Replacements in an antibody against an HMA domain-containing protein

Our target is an HMA domain-containing protein from Bacteroidota.

Here is its sequence: MTPIIEIFQTNVDSESIAQTILTEINNLFPELVVNFDLEDCDRILRLVTPSYDFVPKVSAILVDSGYQCEVLPDDISY

And here is the starting antibody Fv, numbered sequentially along each chain: VH: EVQLVQSGAEVKKPGESLRISCKGSGYSFTPYWFSWVRQMPGKGLEWMGRILDNGSFTNYSPSFQGHVTLSADKSISTAYLQWSSLKASDTAIYYCAREERRSPPLDLSWGQGTLVTVSS VL: DIQMTQSPSSLSASVGDRVTITCRASQSVLLNVNWYQQKPGKAPKLLIYAADIRQSGVPSRFSGRLSGTDFTLTISSLQPEDFATYYCQQLFASPWTFGQGTKVEIK

Structure prediction before any mutation:
């Protein structure tokens, strides 16, 4: 099965907060691969997932903790 | 897919300036990073830093901050690595790589490398 | 910076051998480790990403595993084209640091 890769724009700006969020996601969904790129201009969260069903669940974890988390489109239509 | 072509080998003396280039094929409407990696003779890979393809954002590894300058020109899909004053310890092969925001590293491309030799 | 300590620095092996290379992260990086193969005079080639996901076109004899902060690359049956230097890289936190490399040589 080909994994799905999604990225989210976030406003997470602390490495300690990022690590807390990543640990929570990993504890709840150990099958997901997650990391932040906090030096990226959009402070992106990357998600490697077997199913699109996990996308809203991951974003909800950030939103419920008080952070922005919106899927970024990575392609532009012609 | 995207191919990266780097400028040719350089032979320089300490204290000289140098700019090398990395040109990507095609145009992208979505942002991607040009990453730079140094490999000193007989040594491993060192991540130097990265710049967005439009030049608007740059990150440097602390080991290279202040020693090199990254720039980019989106109109020609080209990134640059520049030294204002080369040192003999800058002798290395310099690779560029396309780093997708979706999944760095990429399955796409590394450039072929540019050998920079700095000797008196 | 997160350090990636790779071992061994070199090893000698014969065609058909099982080869294991280890990379230890100085802190938790979860699954955020890539493995690369580099042949002399060539750019590195991605083999494994996200610790255990094989890149498209990479032979099934290459596999990745993790236990805590220890990451391993295994070549189950070494082939002549596998004599190269291998690098790990963490992508958990910038800067994206590499291990020192492991040179796999013919015995």
């Amino acid at each position: 099965m080909t994994p799905i890769i999604e990225i989210f724009q976030t406003n997470v700006d602390s490495e300690s907060i990022a690590q807390t969020i990543l640990t929570e996601i990993n504890n709840l969904f150990p099958e997901l691969v997650v990391n932040f790129d906090l030096e990226d201009c959009d402070r992106i969260l990357r998600l490697v997932t077997p199913s699109y069903d996990f996308v809203p669940k991951v974003s909800a974890i950030l939103v419920d903790s008080g952070y922005q988390c919106e899927v970024l489109p990575d392609d532009i239509s012609y | 897919e995207v191919q990266l072509v780097q400028s040719g080998a350089e032979v320089k003396k300490p204290g000289e300036s140098l700019r090398i280039s990395c040109k990507g094929s095609g145009y992208s409407f979505t942002p991607y990073w040009f990453s730079w990696v140094r490999q000193m003779p007989g040594k491993g890979l060192e991540w130097m830093g990265r710049i967005l393809d439009n030049g608007s954002f740059t990150n440097y590894s602390p080991s290279f901050q202040g020693h090199v300058t990254l720039s980019a020109d989106k109109s020609i899909s080209t990134a640059y690595l520049q030294w204002s004053s080369l040192k003999a310890s800058d002798t290395a092969i310099y690779y560029c790589a396309r780093e997708e925001r979706r999944s760095p590293p990429l399955d796409l491309s590394w450039g072929q490398g540019t050998l920079v030799t700095v000797s008196s | 910076d997160i350090q990636m300590t790779q071992s061994p620095s070199s090893l000698s092996a014969s065609v058909g051998d099982r080869v294991t290379i280890t990379c230890r992260a100085s802190q938790s990086v979860l699954l955020n480790v890539n493995w690369y193969q580099q042949k002399p005079g060539k750019a590195p080639k991605l083999l494994i990403y996200a610790a255990d996901i094989r890149q498209s076109g990479v032979p099934s004899r290459f596999s990745g595993r993790l236990s805590g902060t220890d990451f391993t690359l295994t070549i189950s049956s070494l082939q002549p084209e596998d004599f190269a230097t291998y690098y790990c890289q963490q992508l958990f936190a910038s800067p994206w640091t590499f291990g020192q490399g492991t040179k796999v040589e013919i015995k």

Every structure and binding change we discuss is a computer prediction, not a measurement.

We begin with heavy P104D, in CDR-H3, where the proline just grazes target R46. As a result of this replacement, predicted affinity decreases, so the starting antibody remains our template, the design we build on. The aspartate only brushes target I5 and R46. It forms no salt bridge, so it may pay to shed water and get little back.

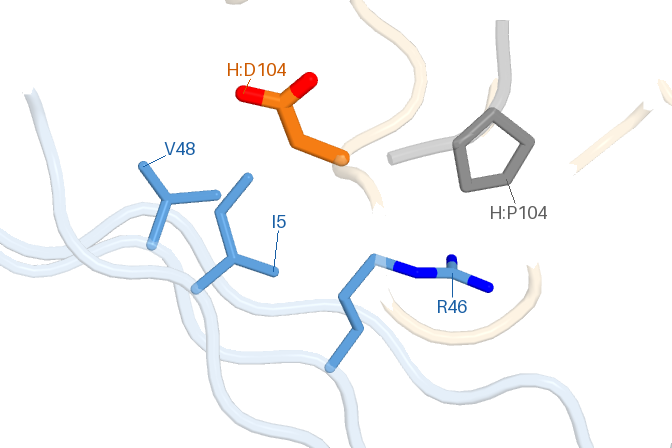
Heavy P104D near target I5, R46 and V48, with the old binder laid onto the new pose, the old side chain gray, the new one orange and target residues blue. The close-ups each come from a single predicted structure, whose polar contacts are dashed; the text follows the consensus of the predictions, so the two can differ.

Now take heavy P104V, at that same spot beside target R46, together with light P91 in place of leucine (L91P) in CDR-L3, where the backbone hydrogen-bonds to target N35. This mutant is predicted to gain affinity, and it becomes the template. Both new residues keep the old contacts, but their surroundings shift. Light F92 gains a backbone hydrogen bond to target N35, light Y49 meets target P3, and heavy R102 moves a hydrogen bond from the backbone of target I5 to that of P73, while some packing on target Q19 and L22 goes. Proline may steady CDR-L3, though we cannot divide the credit.

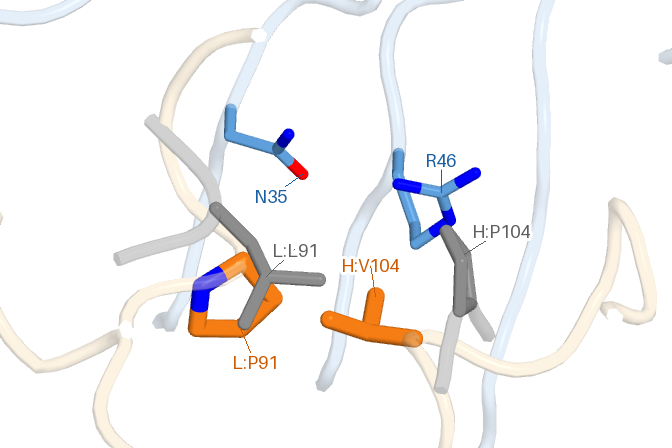
Heavy P104V and light L91P with target N35 and R46.

Heavy D53E lengthens a CDR-H2 aspartate that rests against target Y78 and hydrogen-bonds to it. Modelled binding holds about level, and we keep the template. The glutamate finds no stable contact, and heavy R102 loses some of its own, but heavy L52 and P31 pick up target Y78 and I76, respectively. Perhaps these changes cancel.

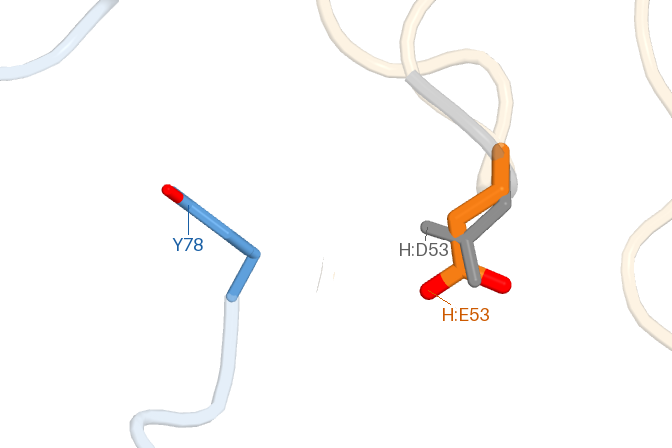
Heavy D53E with target Y78.

Next we pair heavy N54S with heavy R102L. The CDR-H2 asparagine lies against target Y78. The CDR-H3 arginine forms salt bridges with target E6 and D74, touches I7 and hydrogen-bonds to the backbone of L72 and P73. As a result of the pair, predicted affinity decreases sharply, and the antibody cannot be placed reliably. Leucine can make none of those polar side-chain contacts, which makes it the likelier cause.

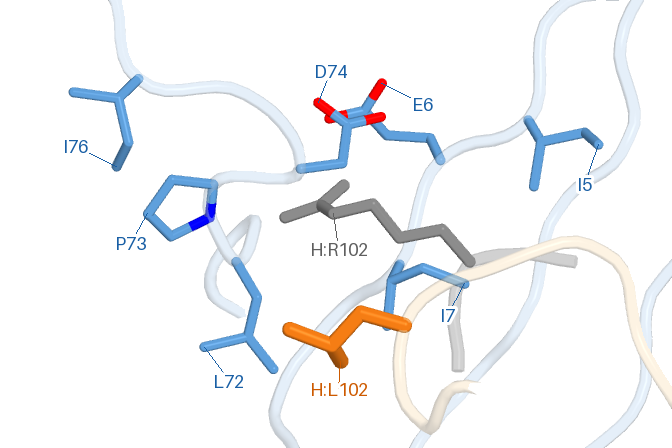
Heavy R102L with target E6, I7, L72, P73 and D74.

Consider heavy R50N with heavy S103G. The arginine, in CDR-H2, makes a salt bridge with target D37, while the CDR-H3 serine skims target I5 and R46. This mutant is expected to lose much of its affinity, and no trustworthy complex emerges. The missing charge, a loop loosened by glycine, or both could be responsible.

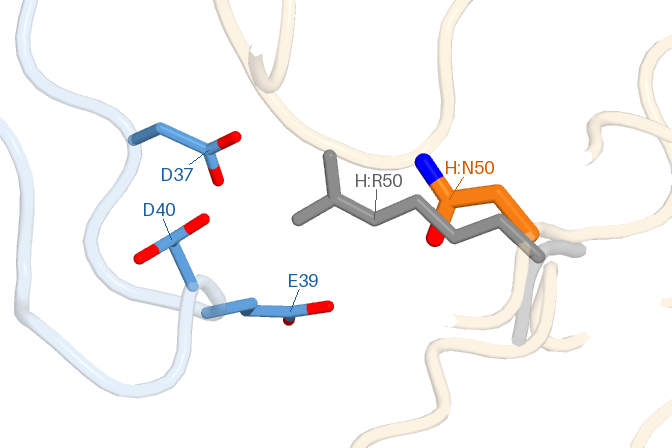
Heavy R50N, laid onto the earlier design's pose, with target D37, E39 and D40.

Heavy R101P comes alone. This CDR-H3 arginine bridges to target D40 and D42, lies against I44, and hydrogen-bonds through its backbone to target R46. Predicted binding with proline worsens greatly, leaving no dependable pose. Proline removes the charge and constrains the backbone, so it probably undoes several interactions at once.

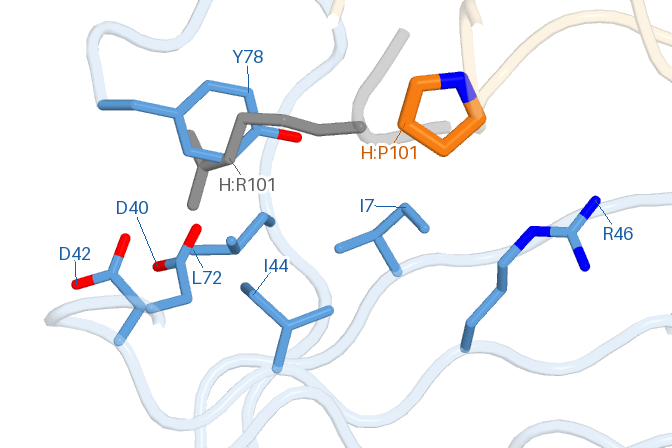
Heavy R101P with target D40, D42, I44 and R46.

We turn to heavy T30P and light L31F, in the first CDR of each chain. The threonine lightly touches target D74 and I76, and the leucine sits on target V33. As a result of these replacements, computed affinity decreases steeply. The proline still grazes I76 and the phenylalanine still covers V33. Some packing appears elsewhere, but light N32 loses its hydrogen bond to the backbone of target V34, and light Y49 leaves target P3. The larger ring may displace the light chain, although the proline could contribute.

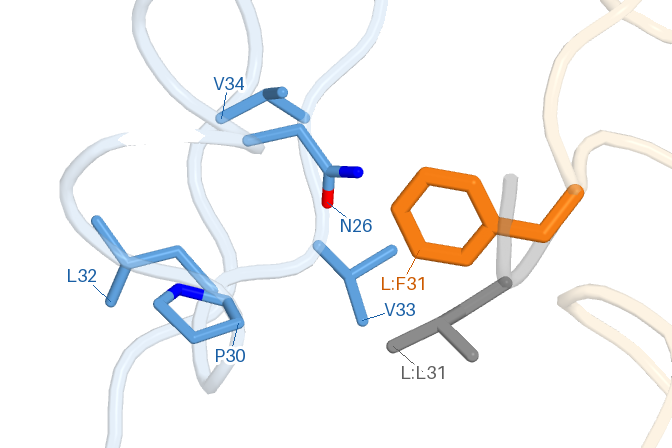
Light L31F with target N26, P30, L32, V33 and V34.

Heavy L52F changes a CDR-H2 leucine that scarcely reaches target C41. The mutant is predicted to gain affinity, and we carry it forward as the template. The phenylalanine now packs against C41, and light L30 regains target L22. The broad ring plausibly fills space that leucine leaves open.

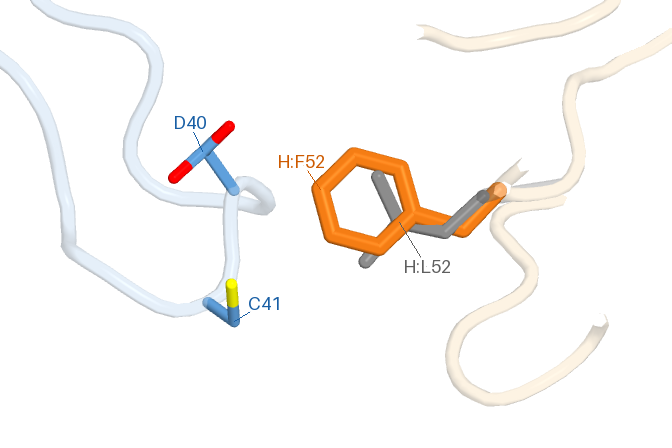
Heavy L52F with target D40 and C41.

Now we combine heavy P31K, at a CDR-H1 proline resting on target Y78, with light P91L, which restores leucine where the backbone bonds to target N35. Modelled binding with this pair worsens greatly. The lysine makes a salt bridge with target D75 and a backbone hydrogen bond to S77, and the leucine keeps the bond to N35. Light F92, however, loses both its packing and its hydrogen bond there. That fits the idea that light P91 positions its neighbor, without proving it. Notice that a new salt bridge does not guarantee a better design.

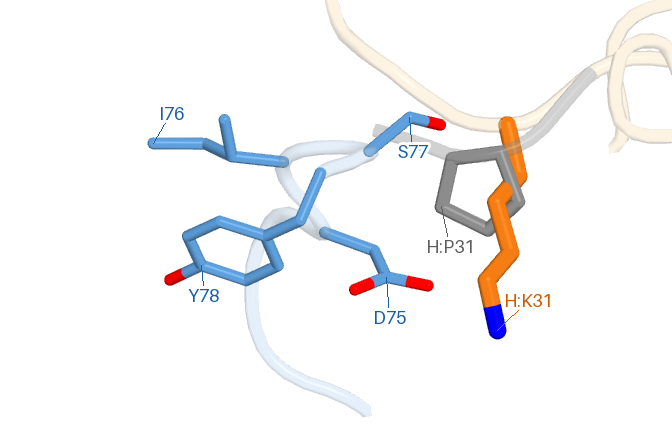
Heavy P31K with target D75, I76, S77 and Y78.

Heavy R102E and S103E change adjacent CDR-H3 residues. The arginine pairs with target E6 and D74, and in this template the serine backbone hydrogen-bonds to target R46. As a result of the two glutamates, predicted affinity decreases drastically, with no credible bound arrangement. Repulsion from the target's acids is the natural inference.

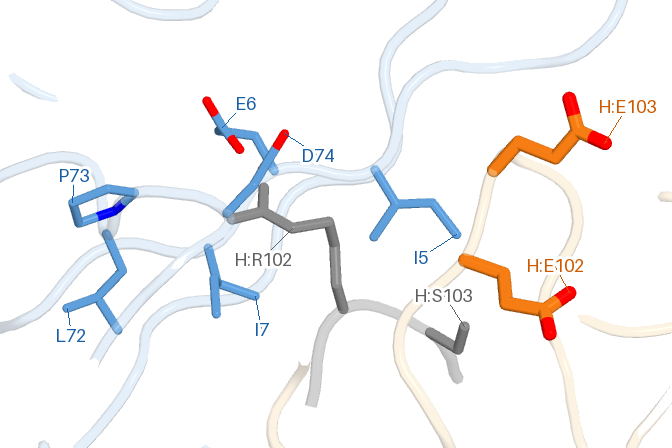
Heavy R102E and S103E, laid onto the earlier design's pose, with target I5, E6, I7 and D74.

Heavy P31S and N54S replace two residues that both lean on target Y78. This mutant is expected to gain affinity, and it becomes the template. Heavy S31 keeps the packing, while heavy S54 hydrogen-bonds to the backbone of Y78. Small polar side chains may fit the end of the target chain better, though neither is tested alone. Since N54S is tolerated here, R102L looks more responsible for the earlier loss.

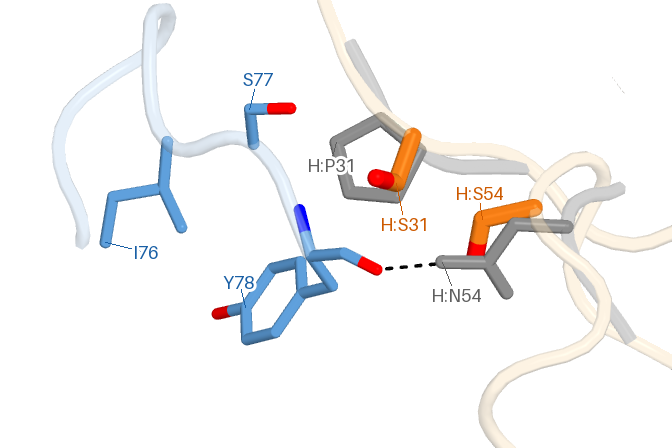
Heavy P31S and N54S with target I76, S77 and Y78.

In CDR-H2 we try heavy F52H with heavy N59K. The phenylalanine now contacts both target C41 and Y78, and the asparagine touches target E39 and bonds to its backbone. Predicted binding with this pair worsens. The lysine and heavy R50 both form salt bridges with E39, but the histidine has no lasting contact, heavy F57 leaves C41, and heavy S54 loses its bond to Y78. The lost packing seems to outweigh the added charge pairs.

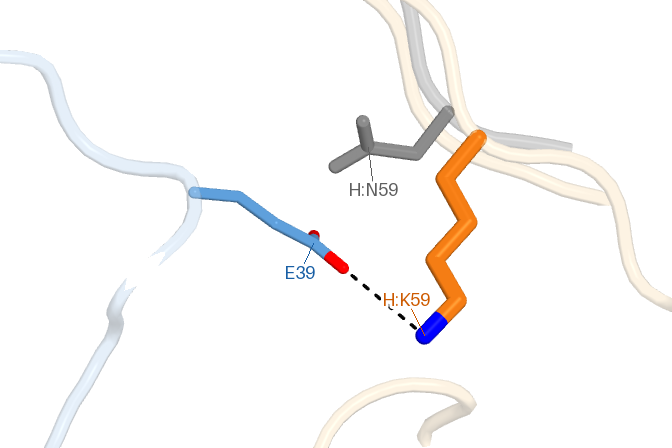
Heavy N59K with target E39, the old binder laid onto the new pose.

Next come heavy S31D and R102Q. The serine sits against target Y78, while the arginine bridges to target E6 and D74, touches I5 and bonds to the backbone of L72. As a result of these replacements, computed affinity decreases sharply, and the pose becomes uncertain. Even a polar glutamine may be no substitute for the positive charge, and an aspartate near the target's acidic tail may add to the trouble.

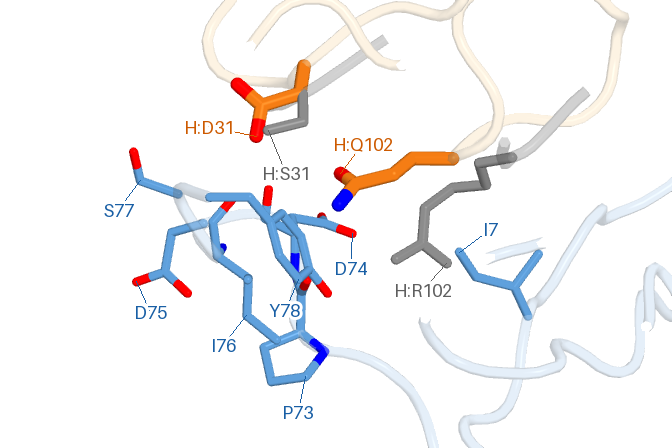
Heavy R102Q and S31D, laid onto the earlier design's pose, with target I7 and P73 through Y78.

Take heavy F29V with heavy S103D. The CDR-H1 phenylalanine brushes target D75 and I76, and the serine backbone bonds to target R46. The mutant is predicted to lose a great deal of affinity. Valine only grazes D75, and aspartate gives up the R46 bond for faint contact with target I5 and I7. Heavy S54 and N59 also lose their hydrogen bonds to the target. An acid in CDR-H3 may shift the whole fit, but we cannot exclude an effect of the valine.

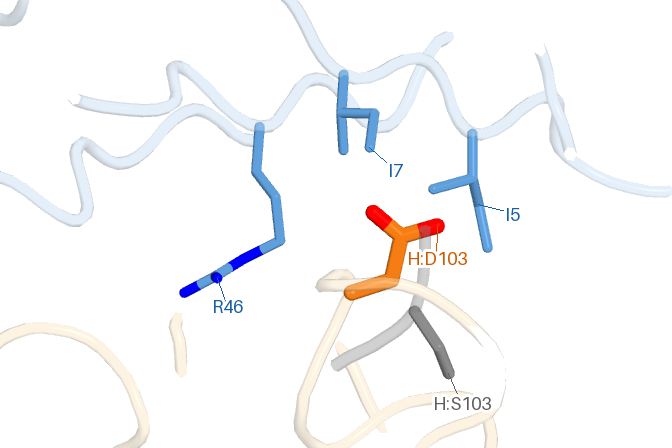
Heavy S103D with target I5, I7 and R46.

Heavy E99Q arrives with light L30R. The CDR-H3 glutamate lies near the like charge of target D37, and the CDR-L1 leucine rests on target L22. Modelled binding with the pair worsens severely, and there is no reliable structure to inspect. Removing the acid ought to ease repulsion, so we might suspect the arginine on a hydrophobic patch, yet the glutamate could also support its own loop.

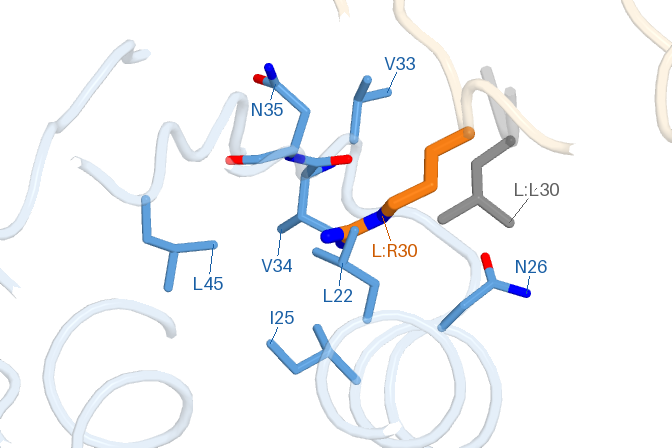
Light L30R, laid onto the earlier design's pose, with target L22, I25, N26 and V34.

Heavy F52G removes the ring that lies against target C41 and Y78. As a result, predicted affinity decreases. Glycine makes no steady contact, and heavy S54 again loses its hydrogen bond to Y78. This suggests that the ring both fills space and holds the target's tail in place.

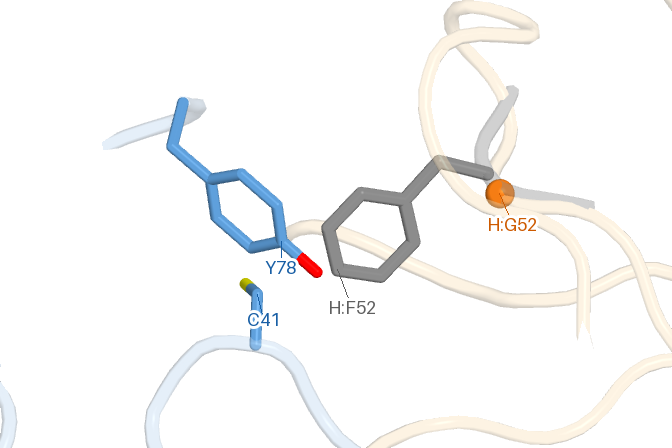
Heavy F52G with target C41 and Y78.

Our best design therefore carries heavy P31S, L52F, N54S and P104V, with light L91P. Its predicted binding is far better than at the start, and its interface is modelled with confidence.

Here is its sequence: VH: EVQLVQSGAEVKKPGESLRISCKGSGYSFTSYWFSWVRQMPGKGLEWMGRIFDSGSFTNYSPSFQGHVTLSADKSISTAYLQWSSLKASDTAIYYCAREERRSVPLDLSWGQGTLVTVSS VL: DIQMTQSPSSLSASVGDRVTITCRASQSVLLNVNWYQQKPGKAPKLLIYAADIRQSGVPSRFSGRLSGTDFTLTISSLQPEDFATYYCQQPFASPWTFGQGTKVEIK

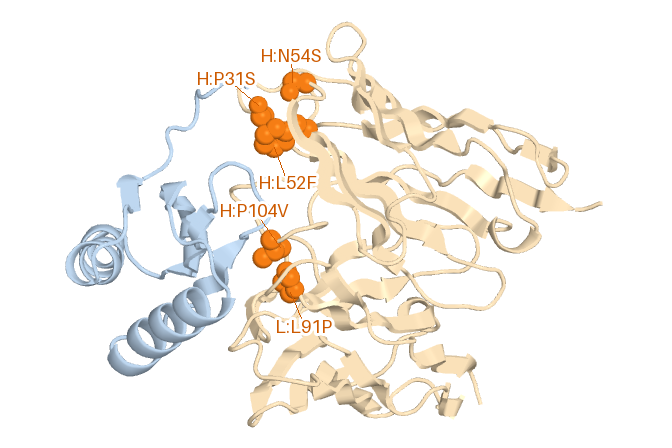
The whole final complex, with the target pale blue, the binder pale orange and side chains that differ from the start as orange spheres.

So what does this target want? The predictions favor arginines facing its acids: heavy R101 at target D40 and D42, heavy R102 at E6 and D74, and heavy R50 at D37, with the cleanest evidence for R101. They favor phenylalanine at heavy 52, against target C41 and Y78, and small polar serines, taken together, at heavy 31 and 54. They also favor the pairing of heavy V104 with light P91, in which light P91 and F92 hold target N35 through their backbones, and they appear to prefer leucines at light 30 and 31, over target L22 and V33.

They argue against acids at heavy 102 through 104, against giving up those arginines or the phenylalanine, and, less certainly, against charge or bulk at the light-chain leucines. And they do not favor a new salt bridge when existing packing and backbone hydrogen bonds are lost along with it.